Recognition of a strand edge and an acidic helix by a nanobody

An exposed β-strand offers backbone groups that a partner can satisfy only by lying alongside it in register. A neighbouring helix bearing carboxylates and amides poses a different problem, because these groups give up their water reluctantly unless new hydrogen bonds replace it. The site studied here, on the ribosomal subunit interface protein of Phaeodactylibacter, presented both surfaces, joined by a short loop.

The target sequence was: MKVQVNSTFEVNEYLNGVIEEKVSKLANYSDRITEAEVYLKIGEKRHRQPEDQIVELRLTVPGHTFFAEDHSDAFEKAVAGAADKVKRQLLKYKEQVTNHH

The starting binder, a nanobody of 118 residues, was: QVQLVESGGGMVQPGGSLRLSCAASGFNLSDRYDSWVRRAPGKGPEWVSTINKGGTVTNYADSVKGRFTISRDNAKNTLYLQMNSLKPEDTALYYCAARDPKTKKTHWGQGTQVTVSS

Folding the sequences together gives this model.
């Protein structure tokens, strides 16, 4: 599975490895995934948020796109959270498709 | 001897396309984190894109998102940058860089000039 990452900053090798580990494992739940897009953002400071590191994850299968985001004080945690949210959506979608006649 | 040689630069009109190549010798690009970095006139280096050693993760700066595509052909030991929808702001000397994640050493090419002007 191919993973595309977008950010305003250069992602270090450690964070790149965490993204690969957490996002690539989604392929264990579907062999239909065509694309994974990860967006790394830092939230606005207007209201002093302690968890200002944001990960948005889009996962594409034929005919459907899953989307989730998570916020944390570390991108590594937010990646894991977003991936878990997409995993739950993916499993629910597969259950609905499997039960349809 | 370790060497990186860029090619494919040139002059194009705004909206045009170019494909840069970076041929490596003396080491395998697939063992490295390979990047494109550009230096515009009067400015410091700007990171553009990186591909990991497995080729499974690609990273792009927001300024080139959706317009540039990094790829690597391991059999030819060559890194590519496909540049579409070029803008005058993309005018720069483009460098290939290969970083060994074990030693942390980075090998650099000589650069290839891209000029976007009408």
């Amino acid at each position: 599975m191919k993973v595309q990452v977008n950010s305003t900053f250069e992602v270090n090798e450690y964070l790149n490895g965490v993204i690969e580990e957490k996002v690539s494992k989604l392929a264990n739940y579907s062999d239909r995934i065509t694309e994974a897009e990860v967006y790394l953002k830092i939230g606005e400071k207007r209201h002093r948020q302690p968890e200002d590191q944001i990960v948005e994850l889009r996962l594409t299968v034929p005919g459907h796109t899953f989307f989730a985001e998570d916020h944390s004080d570390a991108f590594e945690k937010a990646v894991a959270g977003a991936a878990d949210k997409v995993k739950r959506q993916l499993l629910k979608y597969k259950e609905q498709v499997t039960n349809h006649h | 001897q370790v060497q990186l040689v860029e090619s494919g630069g040139g002059m194009v009109q705004p909206g045009g396309s170019l494909r840069l190549s970076c041929a490596a010798s003396g080491f395998n690009l697939s063992d490295r984190y390979d990047s494109w970095v550009r230096r515009a006139p009067g400015k410091g280096p700007e990171w553009v894109s990186t591909i990991n050693k497995g080729g499974t993760v690609t990273n792009y700066a927001d300024s080139v998102k959706g317009r540039f595509t990094i790829s690597r052909d391991n059999a030819k030991n060559t890194l590519y940058l496909q540049m579409n929808s070029l803008k005058p702001e993309d005018t720069a000397l483009y460098y290939c860089a290969a970083r060994d994640p074990k030693t942390k050493k980075t090998h650099w090419g000589q650069g290839t000039q891209v000029t976007v002007s009408s």

All structures, and all verdicts on whether binding rose, fell or held, were computed rather than measured. Residues are numbered sequentially along each chain, not by an antibody convention. Each substitution was made in the best design so far, called the template.

In the starting model, binder residues T56, T58, Y60 and D62 paired through their backbones with V3, V5 and S7 of the target strand. The binder's W47 lay against target loop residues F9 and E10, while side chains from its antigen-binding loops (CDRs) met E13, N16 and E20 on the helix.

The first variant carried T58->L in CDR2, where the threonine backbone was hydrogen-bonded to target V3 and V5. The substitution was predicted to destabilize the complex severely. No reliable binding arrangement emerged. Threonine's β-branched side chain favors an extended backbone, so leucine may have given the pairing less support in this template.

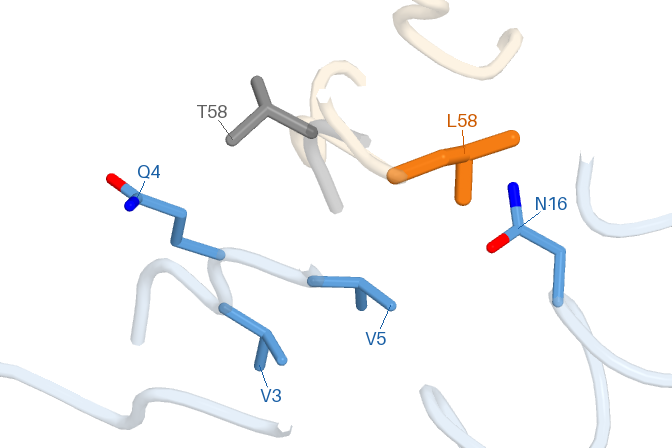
T58->L overlaid on the template's pose, with the old side chain gray, the new one orange, and target V3, Q4, V5 and N16 blue. In every panel, a dashed line is a polar contact in that particular model; the discussion ignores those that don't recur across predictions.

T56->Y replaced a threonine that paired with the backbone of target V3 and hydrogen-bonded to E20. With this substitution, binding was expected to be far poorer. The variant could not be placed with confidence. Tyrosine retains a hydroxyl group, but probably held it too far out to serve the same carboxylate.

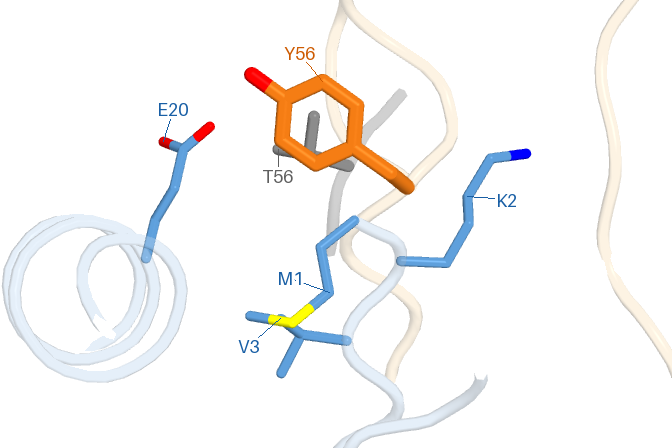
T56->Y overlaid on the template's pose, with target M1, K2, V3 and E20.

In CDR3, K104->G removed a lysine that only grazed target E13. The resulting binder was predicted to grip the target much less well, and its position became uncertain. So slight a contact hardly explained the loss, although a missing positive charge or a more flexible loop could have contributed.

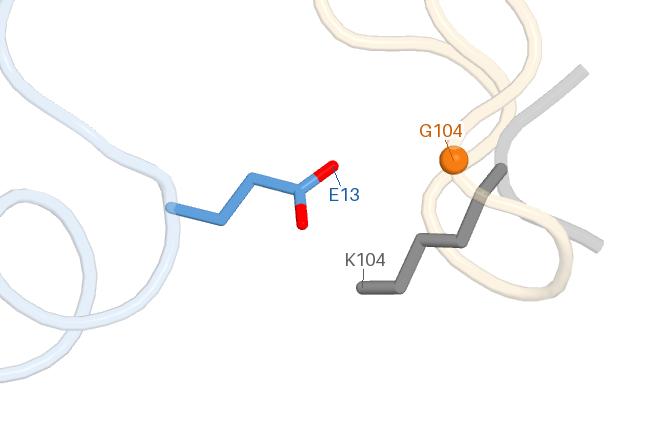
K104->G beside target E13.

P101->N altered another CDR3 residue at the fringe of target E13. The change greatly decreased the computed affinity and left no well-defined complex. Proline restricts backbone rotation, so its value may have lain in shaping the loop.

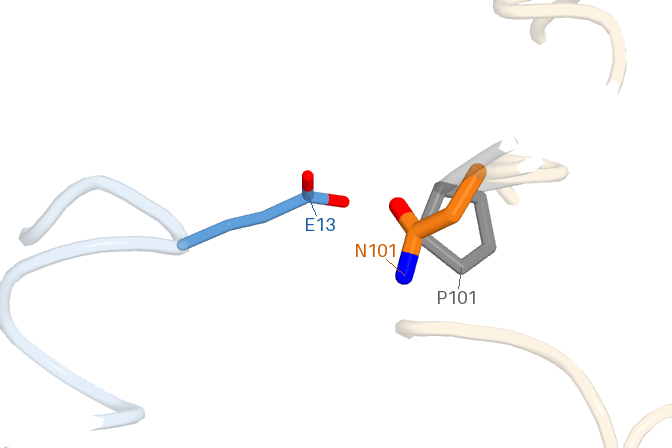
P101->N beside target E13.

In CDR1, Y33->Q replaced a ring that rested against target E13 and N16. The substitution was predicted to stabilize the complex, and this variant became the template. Glutamine still lay against E13, but also hydrogen-bonded to N16 and to the backbone of target V11. Elsewhere, binder S35 gained a hydrogen bond to target E10 and binder N59 reached V11, while binder D62 lost contact with target T8. A slender amide, able to donate and accept hydrogen bonds, apparently suited this polar junction better than a ring.

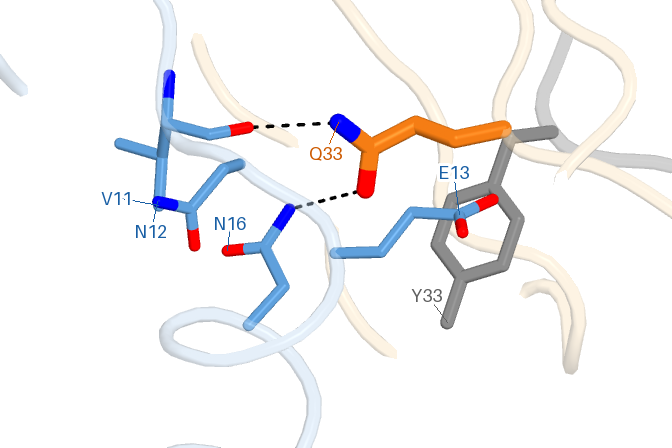
Y33->Q with target V11, N12, E13 and N16.

P101->N was then made in the Q33 template, where the proline again only brushed target E13. Binding was expected to be far poorer. Once more no dependable arrangement was found, consistent with a structural role for proline whether tyrosine or glutamine occupied position 33.

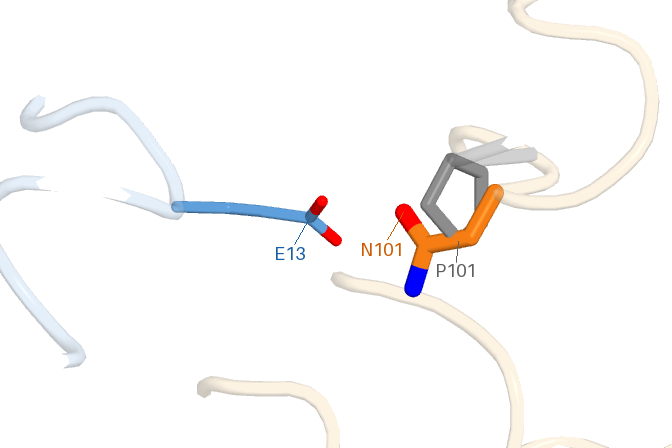
P101->N overlaid on the template's pose, near target E13.

Q33->S shortened the side chain that touched target E13 and bonded to N16 and the V11 backbone. With serine, the binder was predicted to grip less well. Only a marginal contact with E13 remained, and binder S35 and N59 lost their respective contacts with E10 and V11. Serine was presumably too short to span the junction.

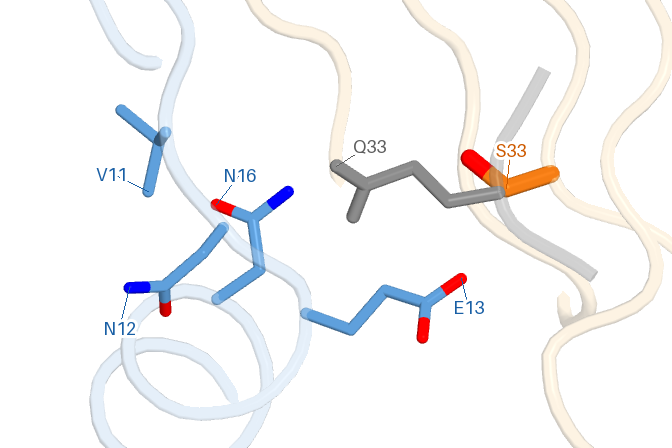
Q33->S with target V11, N12, E13 and N16.

In CDR2, N52->D exchanged an amide, hydrogen-bonded to target E20, for a carboxylate of nearly the same shape. The change sharply decreased the predicted affinity. No new contacts could be assigned, but the likely cost was the loss of a donor together with repulsion between neighbouring negative charges.

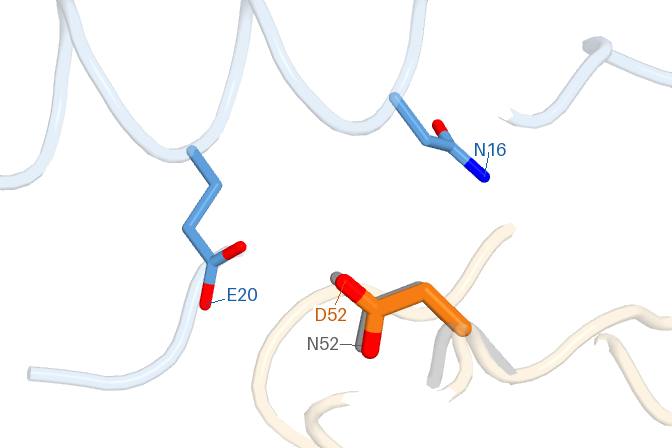
N52->D overlaid on the template's pose, with target N16 and E20.

N59->K affected a residue that lay against target V5 and V11 and hydrogen-bonded to N16, thereby linking strand, loop and helix. The modelled complex was strongly destabilized and had no settled geometry. A long, charged side chain was probably difficult to accommodate beside the valines.

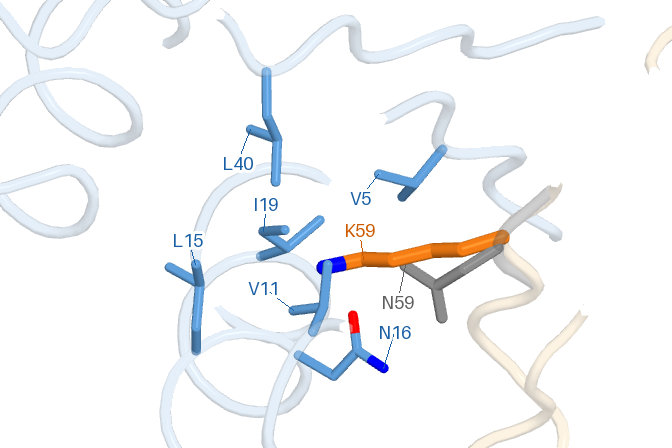
N59->K overlaid on the template's pose, with target V5, V11, L15, N16, I19 and L40.

N52->S put a small hydroxyl-bearing residue in place of the asparagine bonded to target E20. Binding was computed to be far poorer, with no trustworthy placement of the binder. Since serine is neutral, repulsion could not account for both results at this position. The reach and geometry of the amide donor seemed to matter as well.

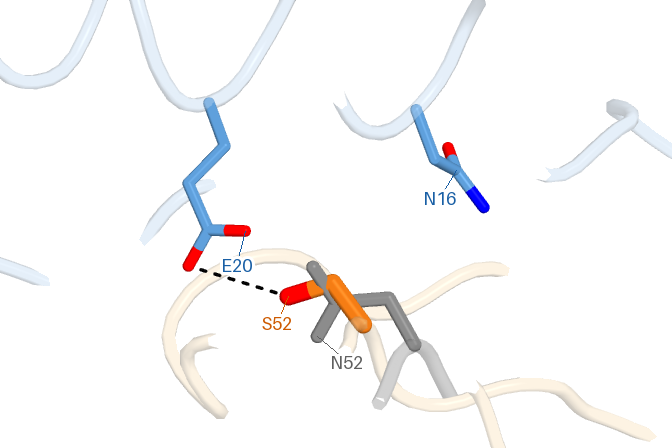
N52->S with target N16 and E20.

Q33->W introduced an indole where glutamine had engaged target V11, E13 and N16. This binder was predicted to grip the target far worse. Tryptophan leaned on E13 and N16 without glutamine's hydrogen bonds, and the bond from binder S35 to target E10 disappeared. Binder V57 and D62 gained contacts with target V3 and T8, respectively, but added packing appeared to be a poor exchange for the polar network.

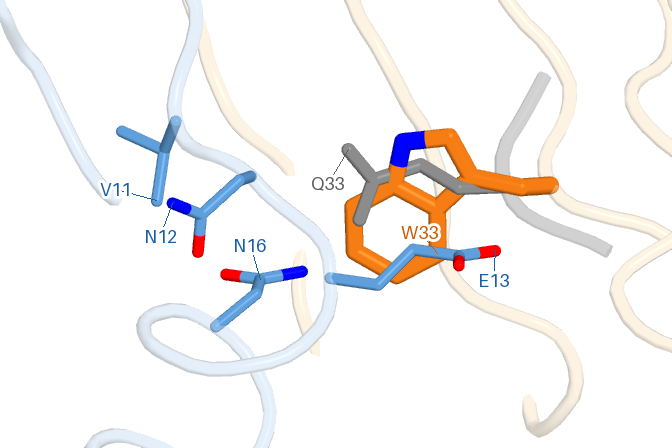
Q33->W with target V11, N12, E13 and N16.

N59->L placed a hydrocarbon of similar size where asparagine touched target V5 and V11 and bonded to N16. The change greatly lowered the computed affinity, and the binding mode was unresolved. Leucine might have suited the valines, but like lysine it lacked the compact amide that probably satisfied N16.

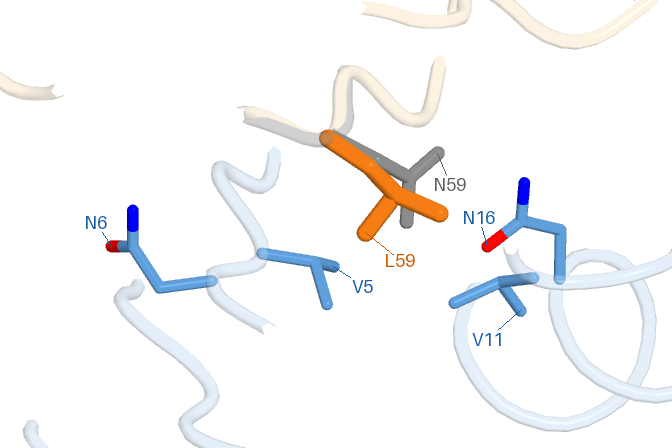
N59->L overlaid on the template's pose, with target V5, N6, V11 and N16.

T58->L was next made in the Q33 template, where threonine still paired with target V3 and V5. The substitution was predicted to destabilize the complex severely. This time leucine kept the backbone hydrogen bonds and no other contact changed, so the contacts offered no explanation.

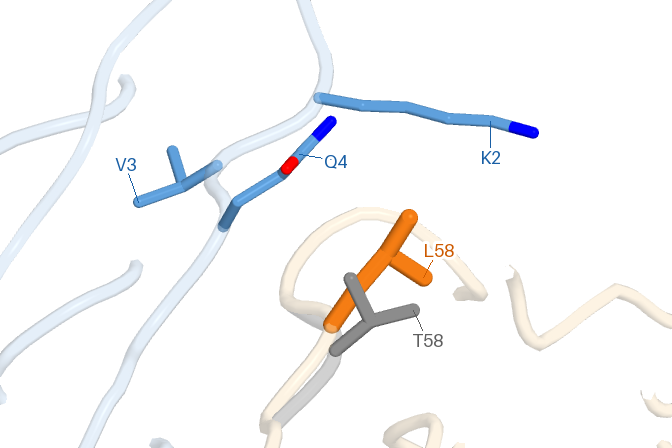
T58->L with target K2, V3 and Q4.

R32->K exchanged one basic residue for another at a CDR1 position with no persistent target contact. Binding was expected to be poorer. Lysine made no lasting contact either, leaving the cause unclear, although arginine may have helped to organize the loop that presented Q33.

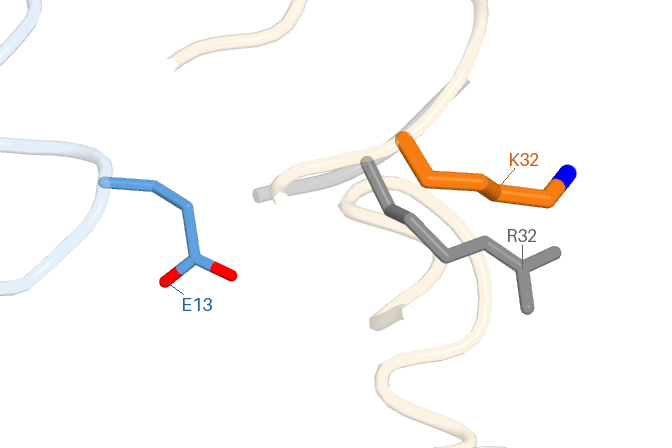
R32->K with target E13.

G54->S added a side chain to a CDR2 glycine that had no steady hold on the target. With serine, the binder was predicted to grip better, and the variant became the template, now carrying Q33 and S54. The serine hydrogen-bonded to target E20, joining binder N52 and T56. A carboxylate can accept several hydrogen bonds, and this small donor probably filled a vacancy without displacing its neighbours.

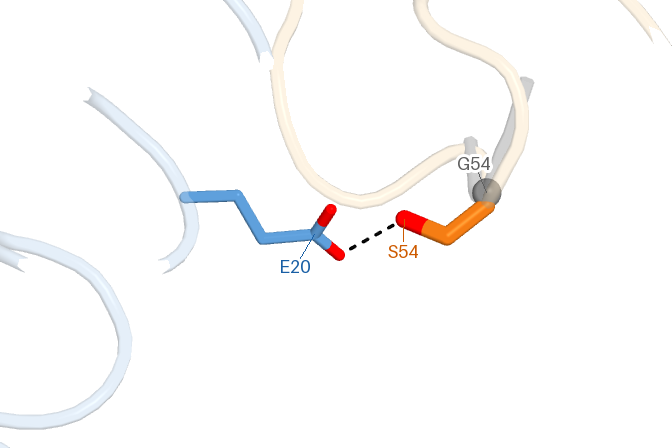
G54->S beside target E20.

In this template, Q33->T replaced a glutamine that lay against target E13 and formed hydrogen bonds with V11, E13 and N16. The change decreased the predicted affinity. Threonine bonded only to E13, and binder S35, V57 and N59 lost their respective contacts with target E10, I19 and V11. Closer engagement of binder D62 with target S7 and T8 did not compensate. Like serine, threonine seemed to lack the necessary reach.

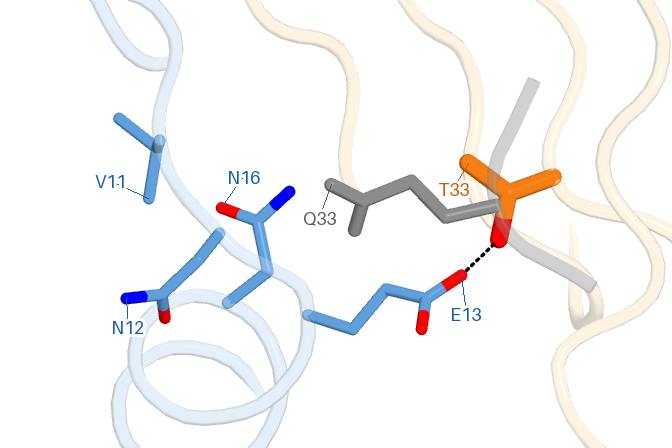
Q33->T with target V11, N12, E13 and N16.

T58->L was then made alongside Q33 and S54. Here threonine paired with target V3 and V5 and made a further hydrogen bond to the V3 backbone. The substitution was predicted to stabilize the complex and was carried into the template. Leucine preserved the backbone pairing but gave up that further bond. Binder V57 gained contact with target N16, while binder T56 ceased to press against E20 yet remained hydrogen-bonded to it. Only S54 distinguished this background from that of the previous attempt, which suggested that extra anchoring at E20 let CDR2 accommodate leucine, though the contacts did not establish a mechanism.

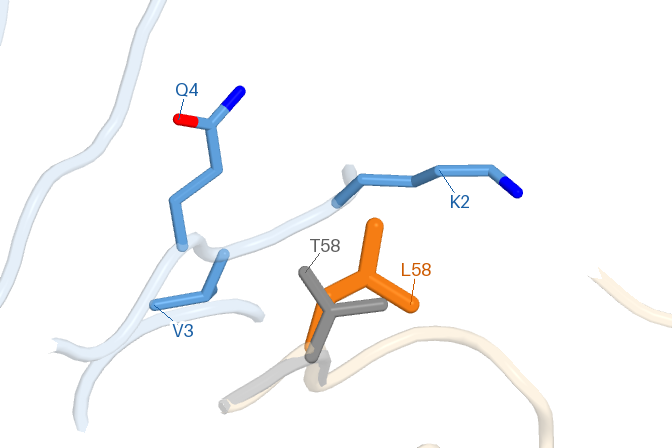
T58->L with target K2, V3 and Q4.

T56->I retained β-branching but removed the hydroxyl from the residue bonded to target E20 and the V3 backbone. Binding was expected to be far poorer, and no credible arrangement was obtained. Strand preference alone was apparently insufficient when a hydrocarbon replaced a donor beside the carboxylate.

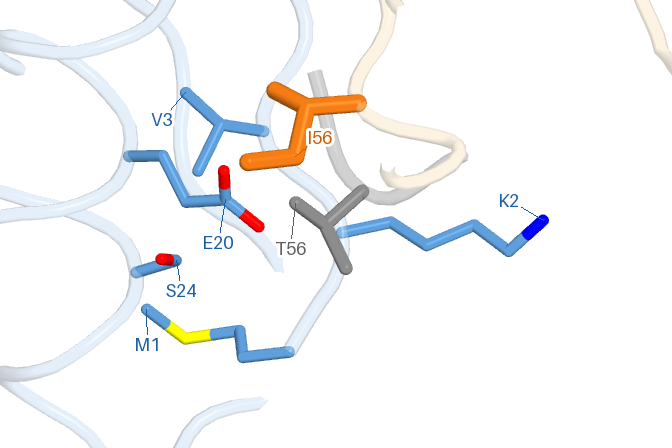
T56->I overlaid on the template's pose, with target M1, K2, V3, E20 and S24.

T56->R put a positive charge in place of the same threonine, the partner of target V3 and E20. This binder was predicted to grip the target far worse and could not be reliably positioned. Arginine can form a salt bridge with glutamate, but together with tyrosine and isoleucine it pointed to a need for a side chain both short and polar.

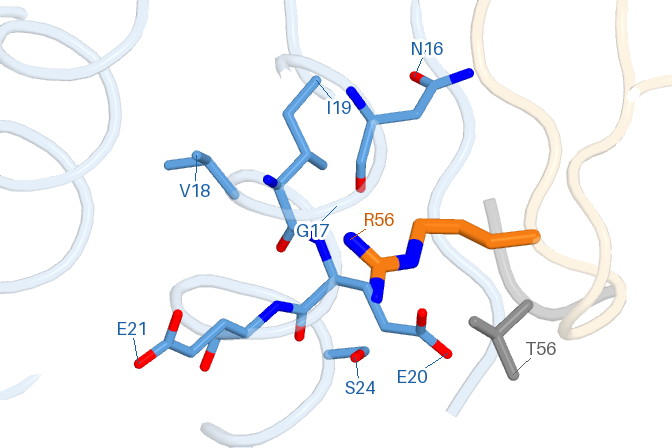
T56->R overlaid on the template's pose, with target N16, G17, V18, I19, E20, E21 and S24.

The best design combined Y33->Q, G54->S and T58->L. Its interface was modelled with confidence, and it was predicted to bind far better than the starting nanobody.

Its sequence was: QVQLVESGGGMVQPGGSLRLSCAASGFNLSDRQDSWVRRAPGKGPEWVSTINKSGTVLNYADSVKGRFTISRDNAKNTLYLQMNSLKPEDTALYYCAARDPKTKKTHWGQGTQVTVSS

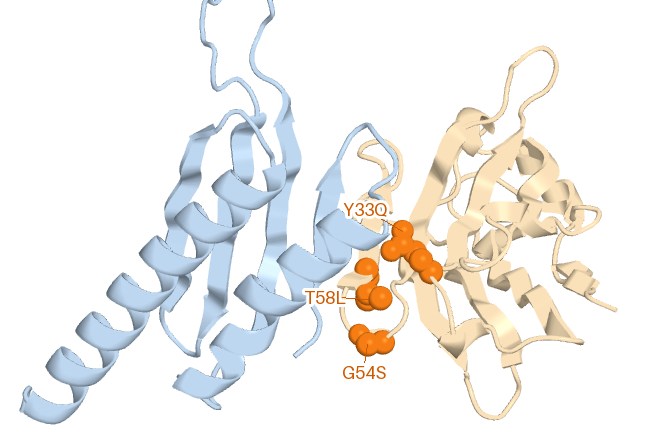
The whole final complex, with the target pale blue, the binder pale orange and the side chains that differ from the start as orange spheres.

The predictions favored a binder that paired with the target strand through the backbones of positions 56, 58, 60 and 62, supported by W47 against target F9 and E10 and by K65 against target N6 and Y39. Toward the helix, they favored neutral polar side chains of the appropriate length. Binder Q33 bridged target V11, E13 and N16, accompanied by a bond from binder S35 to target E10, and binder N59 met N16 from beside the strand. Target E20 was best served by the compact donors N52, S54 and T56, with binder V57 lying against the helix nearby.

The predictions disfavored aromatic or shortened side chains at binder position 33, loss of the amide at 52 or 59, and bulky or nonpolar replacements at 56, even one of complementary charge. They also favored keeping R32, P101 and K104, although these scarcely met the target. Leucine at 58 was favored only once S54 was present, so its value depended on the rest of the loop in which it sat.